# A minibinder for a CRM domain-containing protein

The binder covers a surface made of a few β-strands, their loops and the neighboring helices, where arginines and histidines surround some exposed nonpolar side chains. The target is a CRM domain-containing protein from Pseudomonadota, possibly one domain of a longer chain. The binder has 63 residues and meets it with two helices and the loop between them.

Target sequence: MLDAKHRQALRGQAHALKPVVIIGAHGITDGVLAELEVAIHAHELVKVRLPQVSHDERDAMIKTLSTASHADVVGHIGRVLILYRPRPAAAPKR

Starting binder: SNEEEIEELIQERMEALLDKYMKEYIRENGLSGLGDVPDDVFEKTAAEVEVIVEAQVAKEFSQ

All structures and outcomes below are computational predictions, plausible but not measured by experiment. Each variant is built on and compared with the baseline, the best design up to that point. Mutations always refer to the binder.

## The target's first helix and the strand at I77

D19P/F42I is expected to hurt badly. In the baseline, D19 in binder helix 1 hydrogen-bonds to target H15, and F42 in helix 2 rests against target R11 and I77. The model cannot place the variant with confidence. Proline tends to break a helix and isoleucine offers less surface than phenylalanine, so either could be responsible.

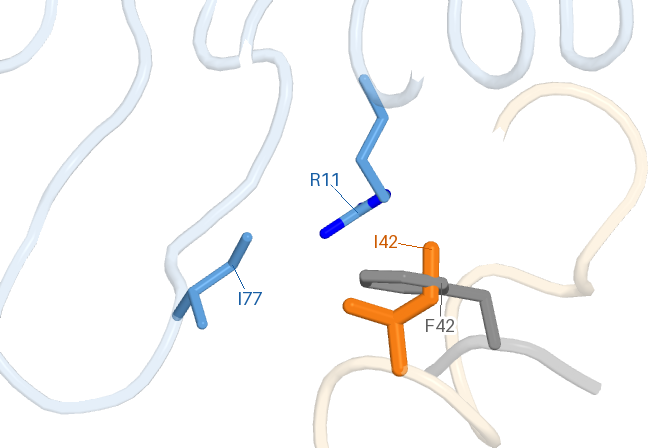
F42I beside target R11 and I77, with the old side chain in gray, the new one in orange and target residues in blue. Only one of the repeated predictions is pictured each time, with dashes for its possible hydrogen bonds; the text follows the consensus of the predictions, so the two can differ.

G35L/D39Y makes no appreciable difference to the calculation. In the binder's loop, G35 only grazes the target, whereas L35 lies against target A9 and G12 and makes a backbone hydrogen bond to Q8. In helix 2, D39 gives up salt bridges to target R7 and R11, and the tyrosine instead leans on R7 and hydrogen-bonds to the backbone of V74. Gains and losses may cancel, and the baseline stays.

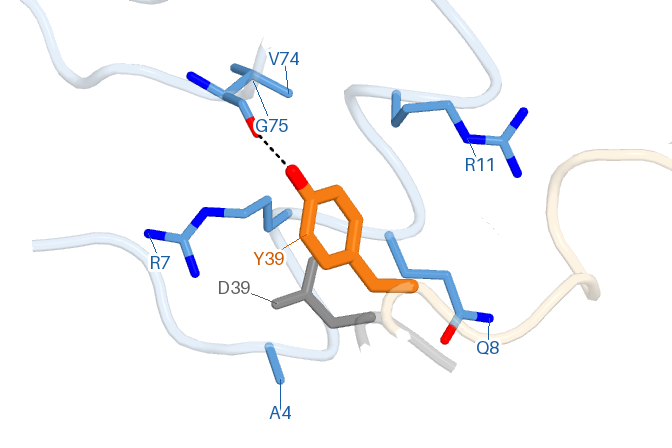
D39Y with target A4, R7, Q8, R11, V74 and G75.

E15K/G35A is disfavored by the calculation. Binder E15, in helix 1, originally has only marginal contact with target I77 and V80, as does G35 with target Q8, A9 and G12. The variant has no reliable docked position. Swapping an acid for a base may suit this positively charged surface poorly, but the alanine's share is unknown.

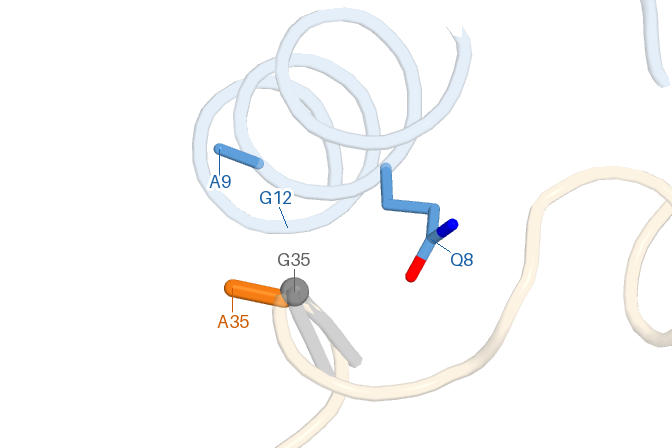
G35A near target Q8, A9 and G12, with the variant laid onto the earlier design's pose.

D39G is expected neither to help nor to hurt, and is not kept. Glycine loses the salt bridges to target R7 and R11 and merely brushes Q8 and R11. Those bridges apparently add little in this baseline, perhaps because water competes well for exposed charges.

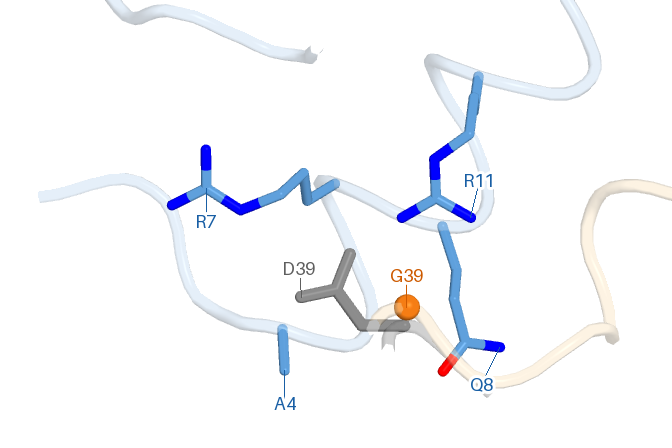
D39G with target A4, R7, Q8 and R11.

L18F is favored by the calculation and becomes the baseline. This helix 1 position packs against target I77 both before and after, and the broader ring plausibly covers that nonpolar side chain better. Elsewhere, binder E43 gains a salt bridge to target R11, while binder M14 eases away from target G78.

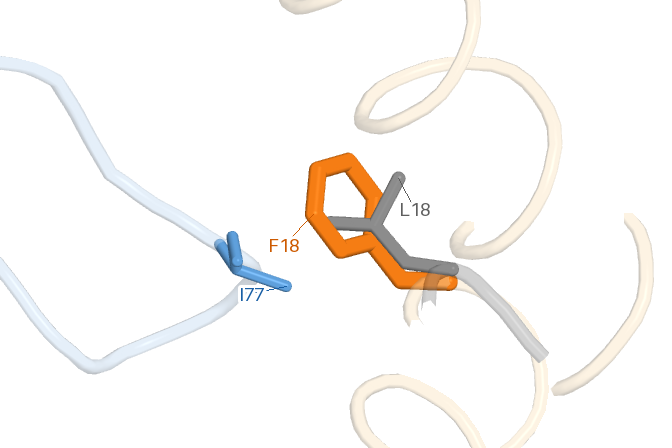
L18F against target I77.

## The edges of the strand patch

E15R is expected to hurt. Where the glutamate hardly reaches the target, arginine hydrogen-bonds to the backbone of target H15 but brings its positive charge close to target K47. Binder Q11 also loses its hydrogen bond to the target I77 backbone and its contact with V80, and binder E7 leaves target Q52. Charge repulsion is a likely cause, and would also fit the earlier lysine variant.

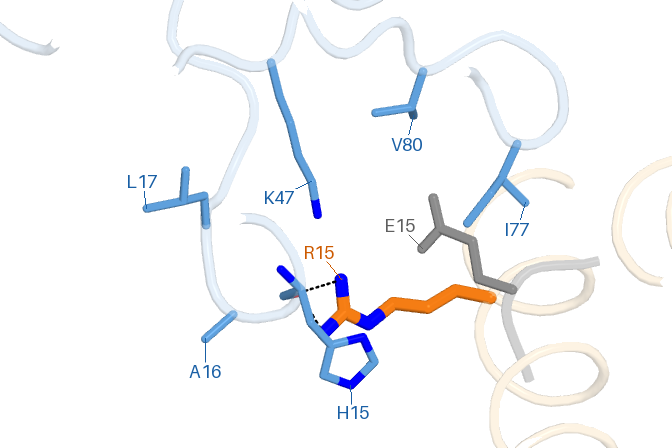
E15R among target H15, A16, L17, K47, I77 and V80.

With Q11V/E15Y, the prediction comes out about level with the baseline, which is retained. Valine in helix 1 keeps the contact of Q11 with target V80 but cannot replace its hydrogen bonds to the backbone of I77 and R79. The uncharged tyrosine spreads across target H15, K47, I77 and V80, and binder F18, D19 and A46 pick up contacts too. The added packing may compensate for the missing hydrogen bonds.

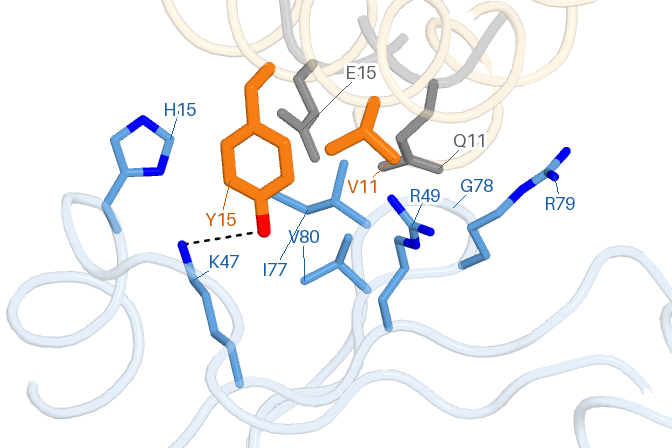
Q11V/E15Y with target H15, K47, R49, I77, G78, R79 and V80.

D36L/E50L is strongly disfavored by the calculation. Binder D36, in the loop, barely reaches target Q8, while E50 in helix 2 hydrogen-bonds to target H55 and forms a salt bridge with R58. With leucines at both sites, no trustworthy complex emerges. Losing the E50 interactions is the more obvious explanation, although the paired change also removes another negative charge facing a basic target.

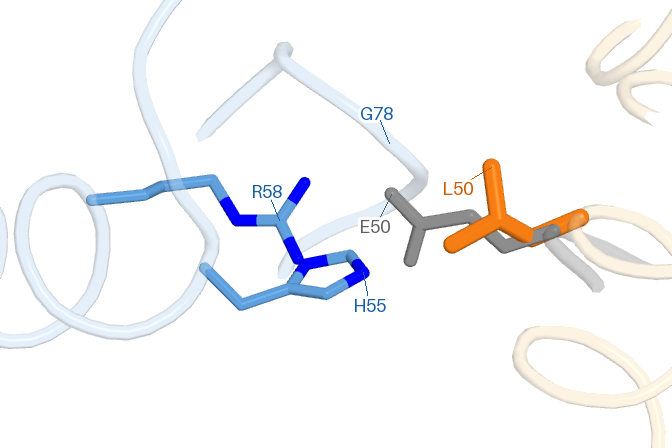
E50L near target H55, R58 and G78.

## The surface between R11 and I77 and its surroundings

F42W is expected to help, and it is carried forward. Phenylalanine touches target R11 and I77. Tryptophan keeps both and extends to G75, H76 and I82, suggesting that the larger ring fills space left open between the target's helix and strands. Binder D39 also settles against target A4, while binder E7 loses a salt bridge to target R79.

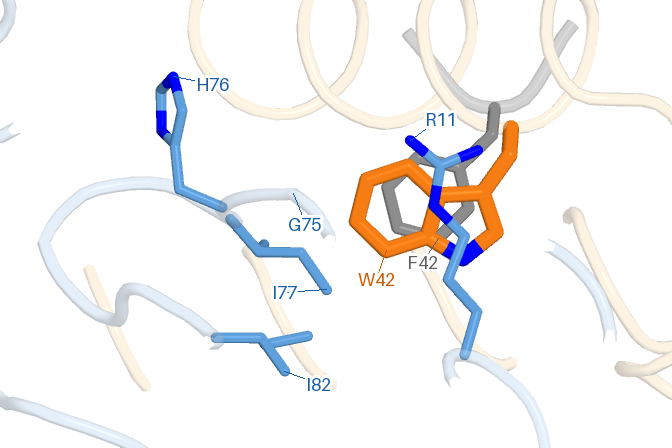
F42W against target R11, G75, H76, I77 and I82.

Given D39V, the calculation weighs heavily against the variant. The aspartate's contact with target A4 and its salt bridges to R7 and R11 give way to a backbone hydrogen bond with R11. Lost charge alone is an incomplete explanation, since glycine and tyrosine were tolerated here earlier. The branched valine may fit poorly near the start of helix 2, or the aspartate may matter more now that F18 and W42 are present.

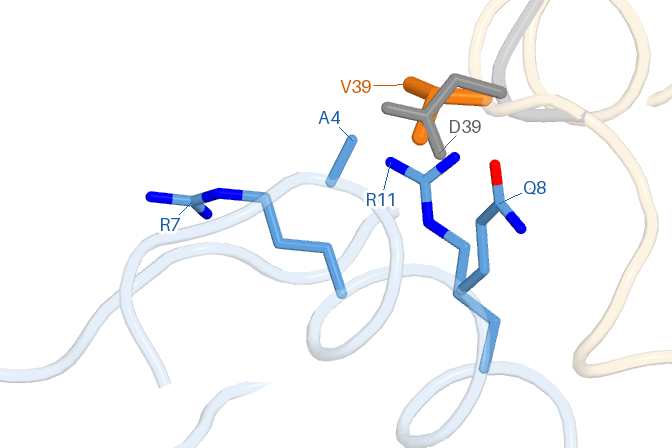
D39V with target A4, R7, Q8 and R11.

F18Y is disfavored by the calculation. Both rings pack against target I77, so the contacts do not explain the difference. The added hydroxyl may be costly in a nonpolar setting.

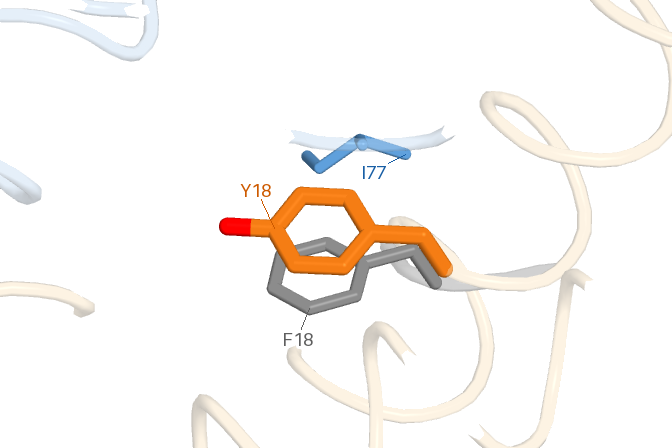
F18Y against target I77.

E7I/V37R is expected to hurt a great deal. Near the start of binder helix 1, isoleucine keeps the glutamate's contact with target Q52 and adds one with R79. In the loop, V37 only skims target Q8, whereas R37 makes a backbone hydrogen bond to it. Other contacts appear too, including a salt bridge from binder E8 to target R79, so contacts do not account for the decline. The pair does make the binder less negative, which may be unfavorable opposite so many arginines.

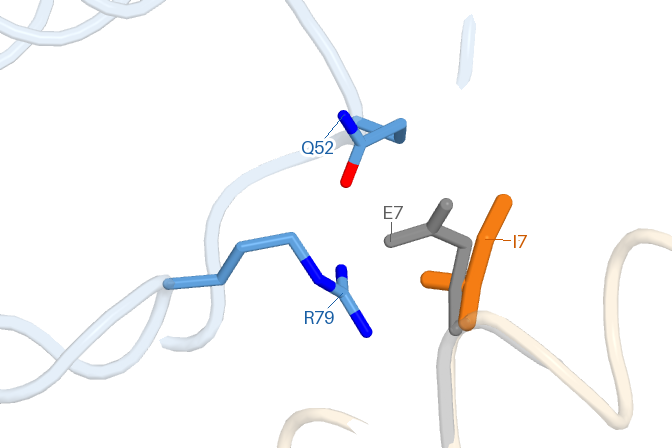
E7I beside target Q52 and R79.

W42E is sharply disfavored. The tryptophan's packing against target R11, G75, H76, I77 and I82 disappears, and the binder docks in a different orientation, with E42 forming a salt bridge to target R79. The large ring seems to hold the original arrangement in place, a job that a charged side chain does not take over.

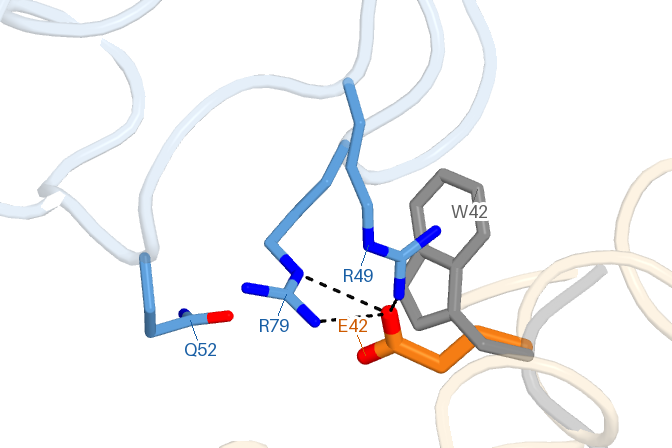
W42E near target R49, Q52 and R79, with the old binder laid onto the new pose.

## The polar rim

Q11D/L34E is a pairing that the calculation disfavors. Binder Q11 trades its hydrogen bonds to the backbone of target I77 and R79 for the aspartate's salt bridges to R49 and R79. In the loop, E34 stays against target H15, as leucine does, and adds a hydrogen bond to it. Binder D39 loses contact with target A4, and binder E50 packs less against target H55. The new charges may not repay the cost of shedding water, though neither mutation can be blamed alone.

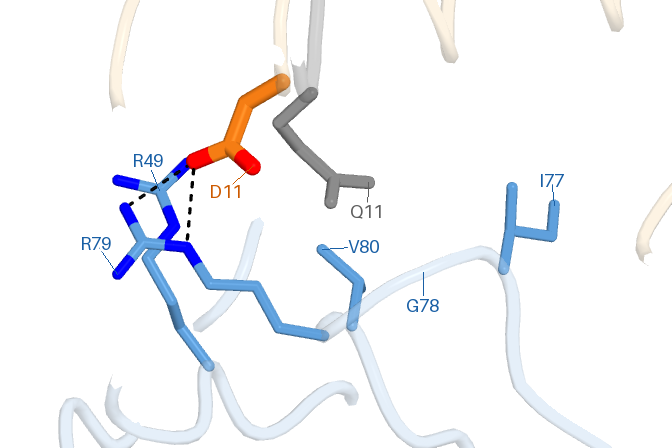
Q11D with target R49, I77, G78, R79 and V80.

L34H is expected to have little effect, and the leucine stays. Histidine lies against target H15 just as leucine does, with added contacts from binder D19 to target H15 and from binder E43 to target R11. This loop position appears to accept a polar ring as readily as an aliphatic side chain.

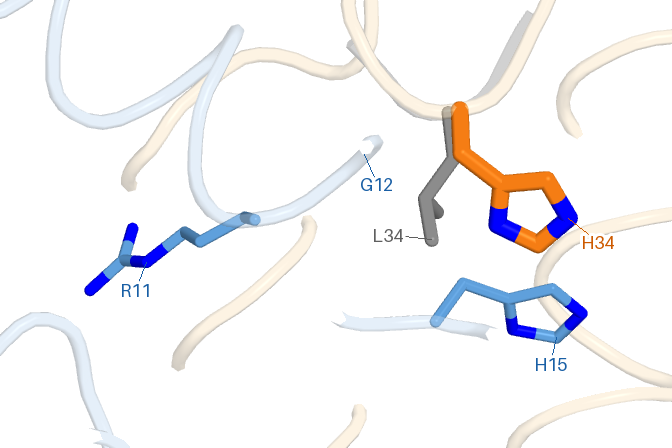
L34H near target R11, G12 and H15.

E50D leaves the prediction essentially unchanged, so it is not adopted. The shorter acid keeps the salt bridge to target R58 but loses both the hydrogen bond and the packing with H55. Together with the leucine variant, this suggests that the charge matters more than the reach.

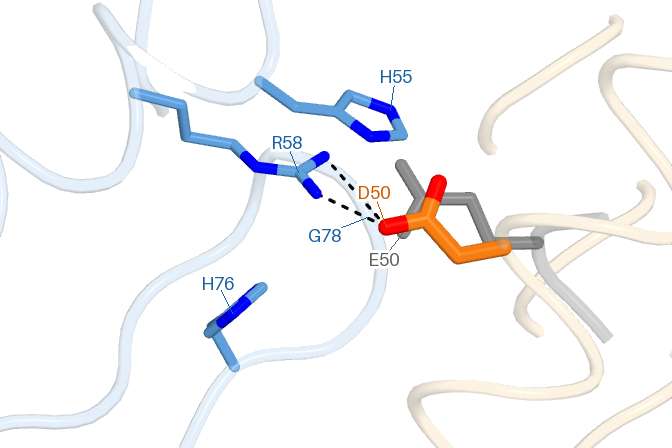
E50D with target H55, R58, H76 and G78.

## Around I77 and G78

F18D is expected to hurt. Aspartate still touches target I77, but it puts a small charged group where a broad nonpolar ring had been. As with tyrosine, polarity seems unwelcome against this isoleucine.

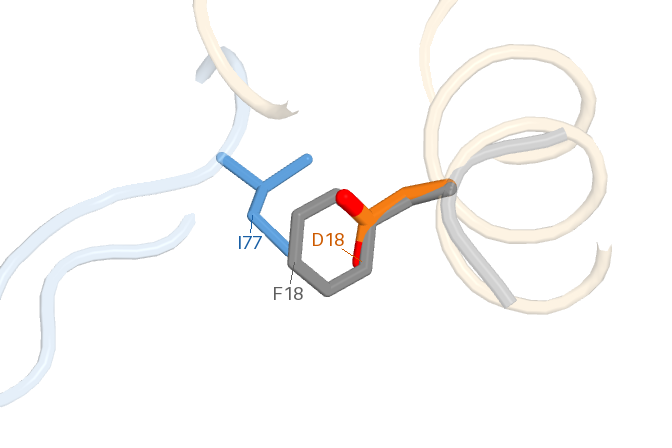
F18D against target I77.

M14I/E43D is favored by the calculation and replaces the baseline. In helix 1, M14 makes only glancing contact with target I77 and G78, while isoleucine packs against both. In helix 2, the shorter D43 preserves the salt bridge to target R11, and nearby binder D39 loses its contact with target A4. Closer nonpolar packing is a plausible source of the gain, but the two mutations are not tested separately.

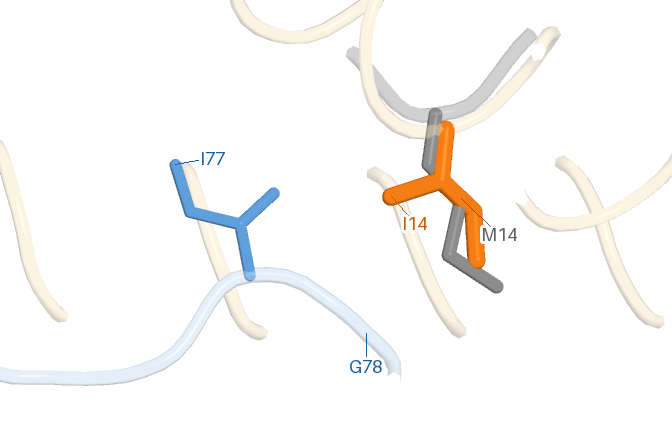
M14I against target I77 and G78.

## The interface as a whole

The best design carries M14I/L18F/F42W/E43D. The calculation favors it over the starting binder by a wide margin and models its interface with confidence.

Final binder: SNEEEIEELIQERIEALFDKYMKEYIRENGLSGLGDVPDDVWDKTAAEVEVIVEAQVAKEFSQ

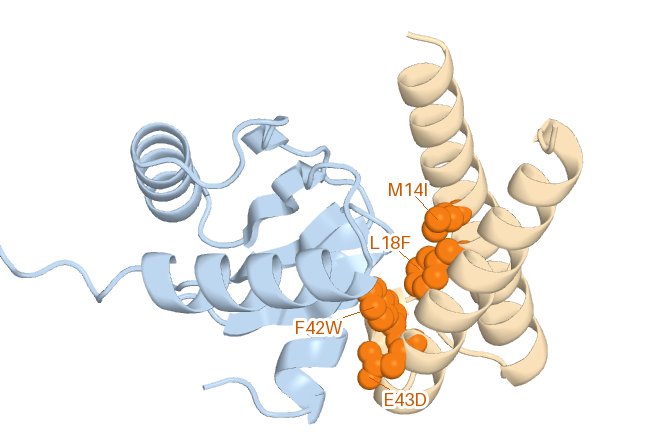
The final complex, with the target in pale blue, the binder in pale orange and side chains that differ from the start as orange spheres.

The predictions favor a nonpolar center built around target I77. Tryptophan at binder position 42 spans the surface from target R11 to I82, phenylalanine at 18 covers I77, and isoleucine at 14, favored together with D43, lies against I77 and G78.

Around that center, the favored design sets acids against the target's arginines: binder E8 against R49, D39 against R7 and R11, D43 against R11, and E50 against R58, where aspartate serves about as well. Binder Q11 hydrogen-bonds to the target backbone at I77 and R79, and binder E54 to target H55. Binder position 34 accepts leucine or histidine against target H15.

The predictions argue against an acid at binder position 18 or 42, tyrosine at 18, a positive charge at 15 near target K47, and valine at 39. Paired mutations that remove binder acids in favor of nonpolar or basic residues also mostly fare poorly, and extra salt bridges do not by themselves make a design more favorable.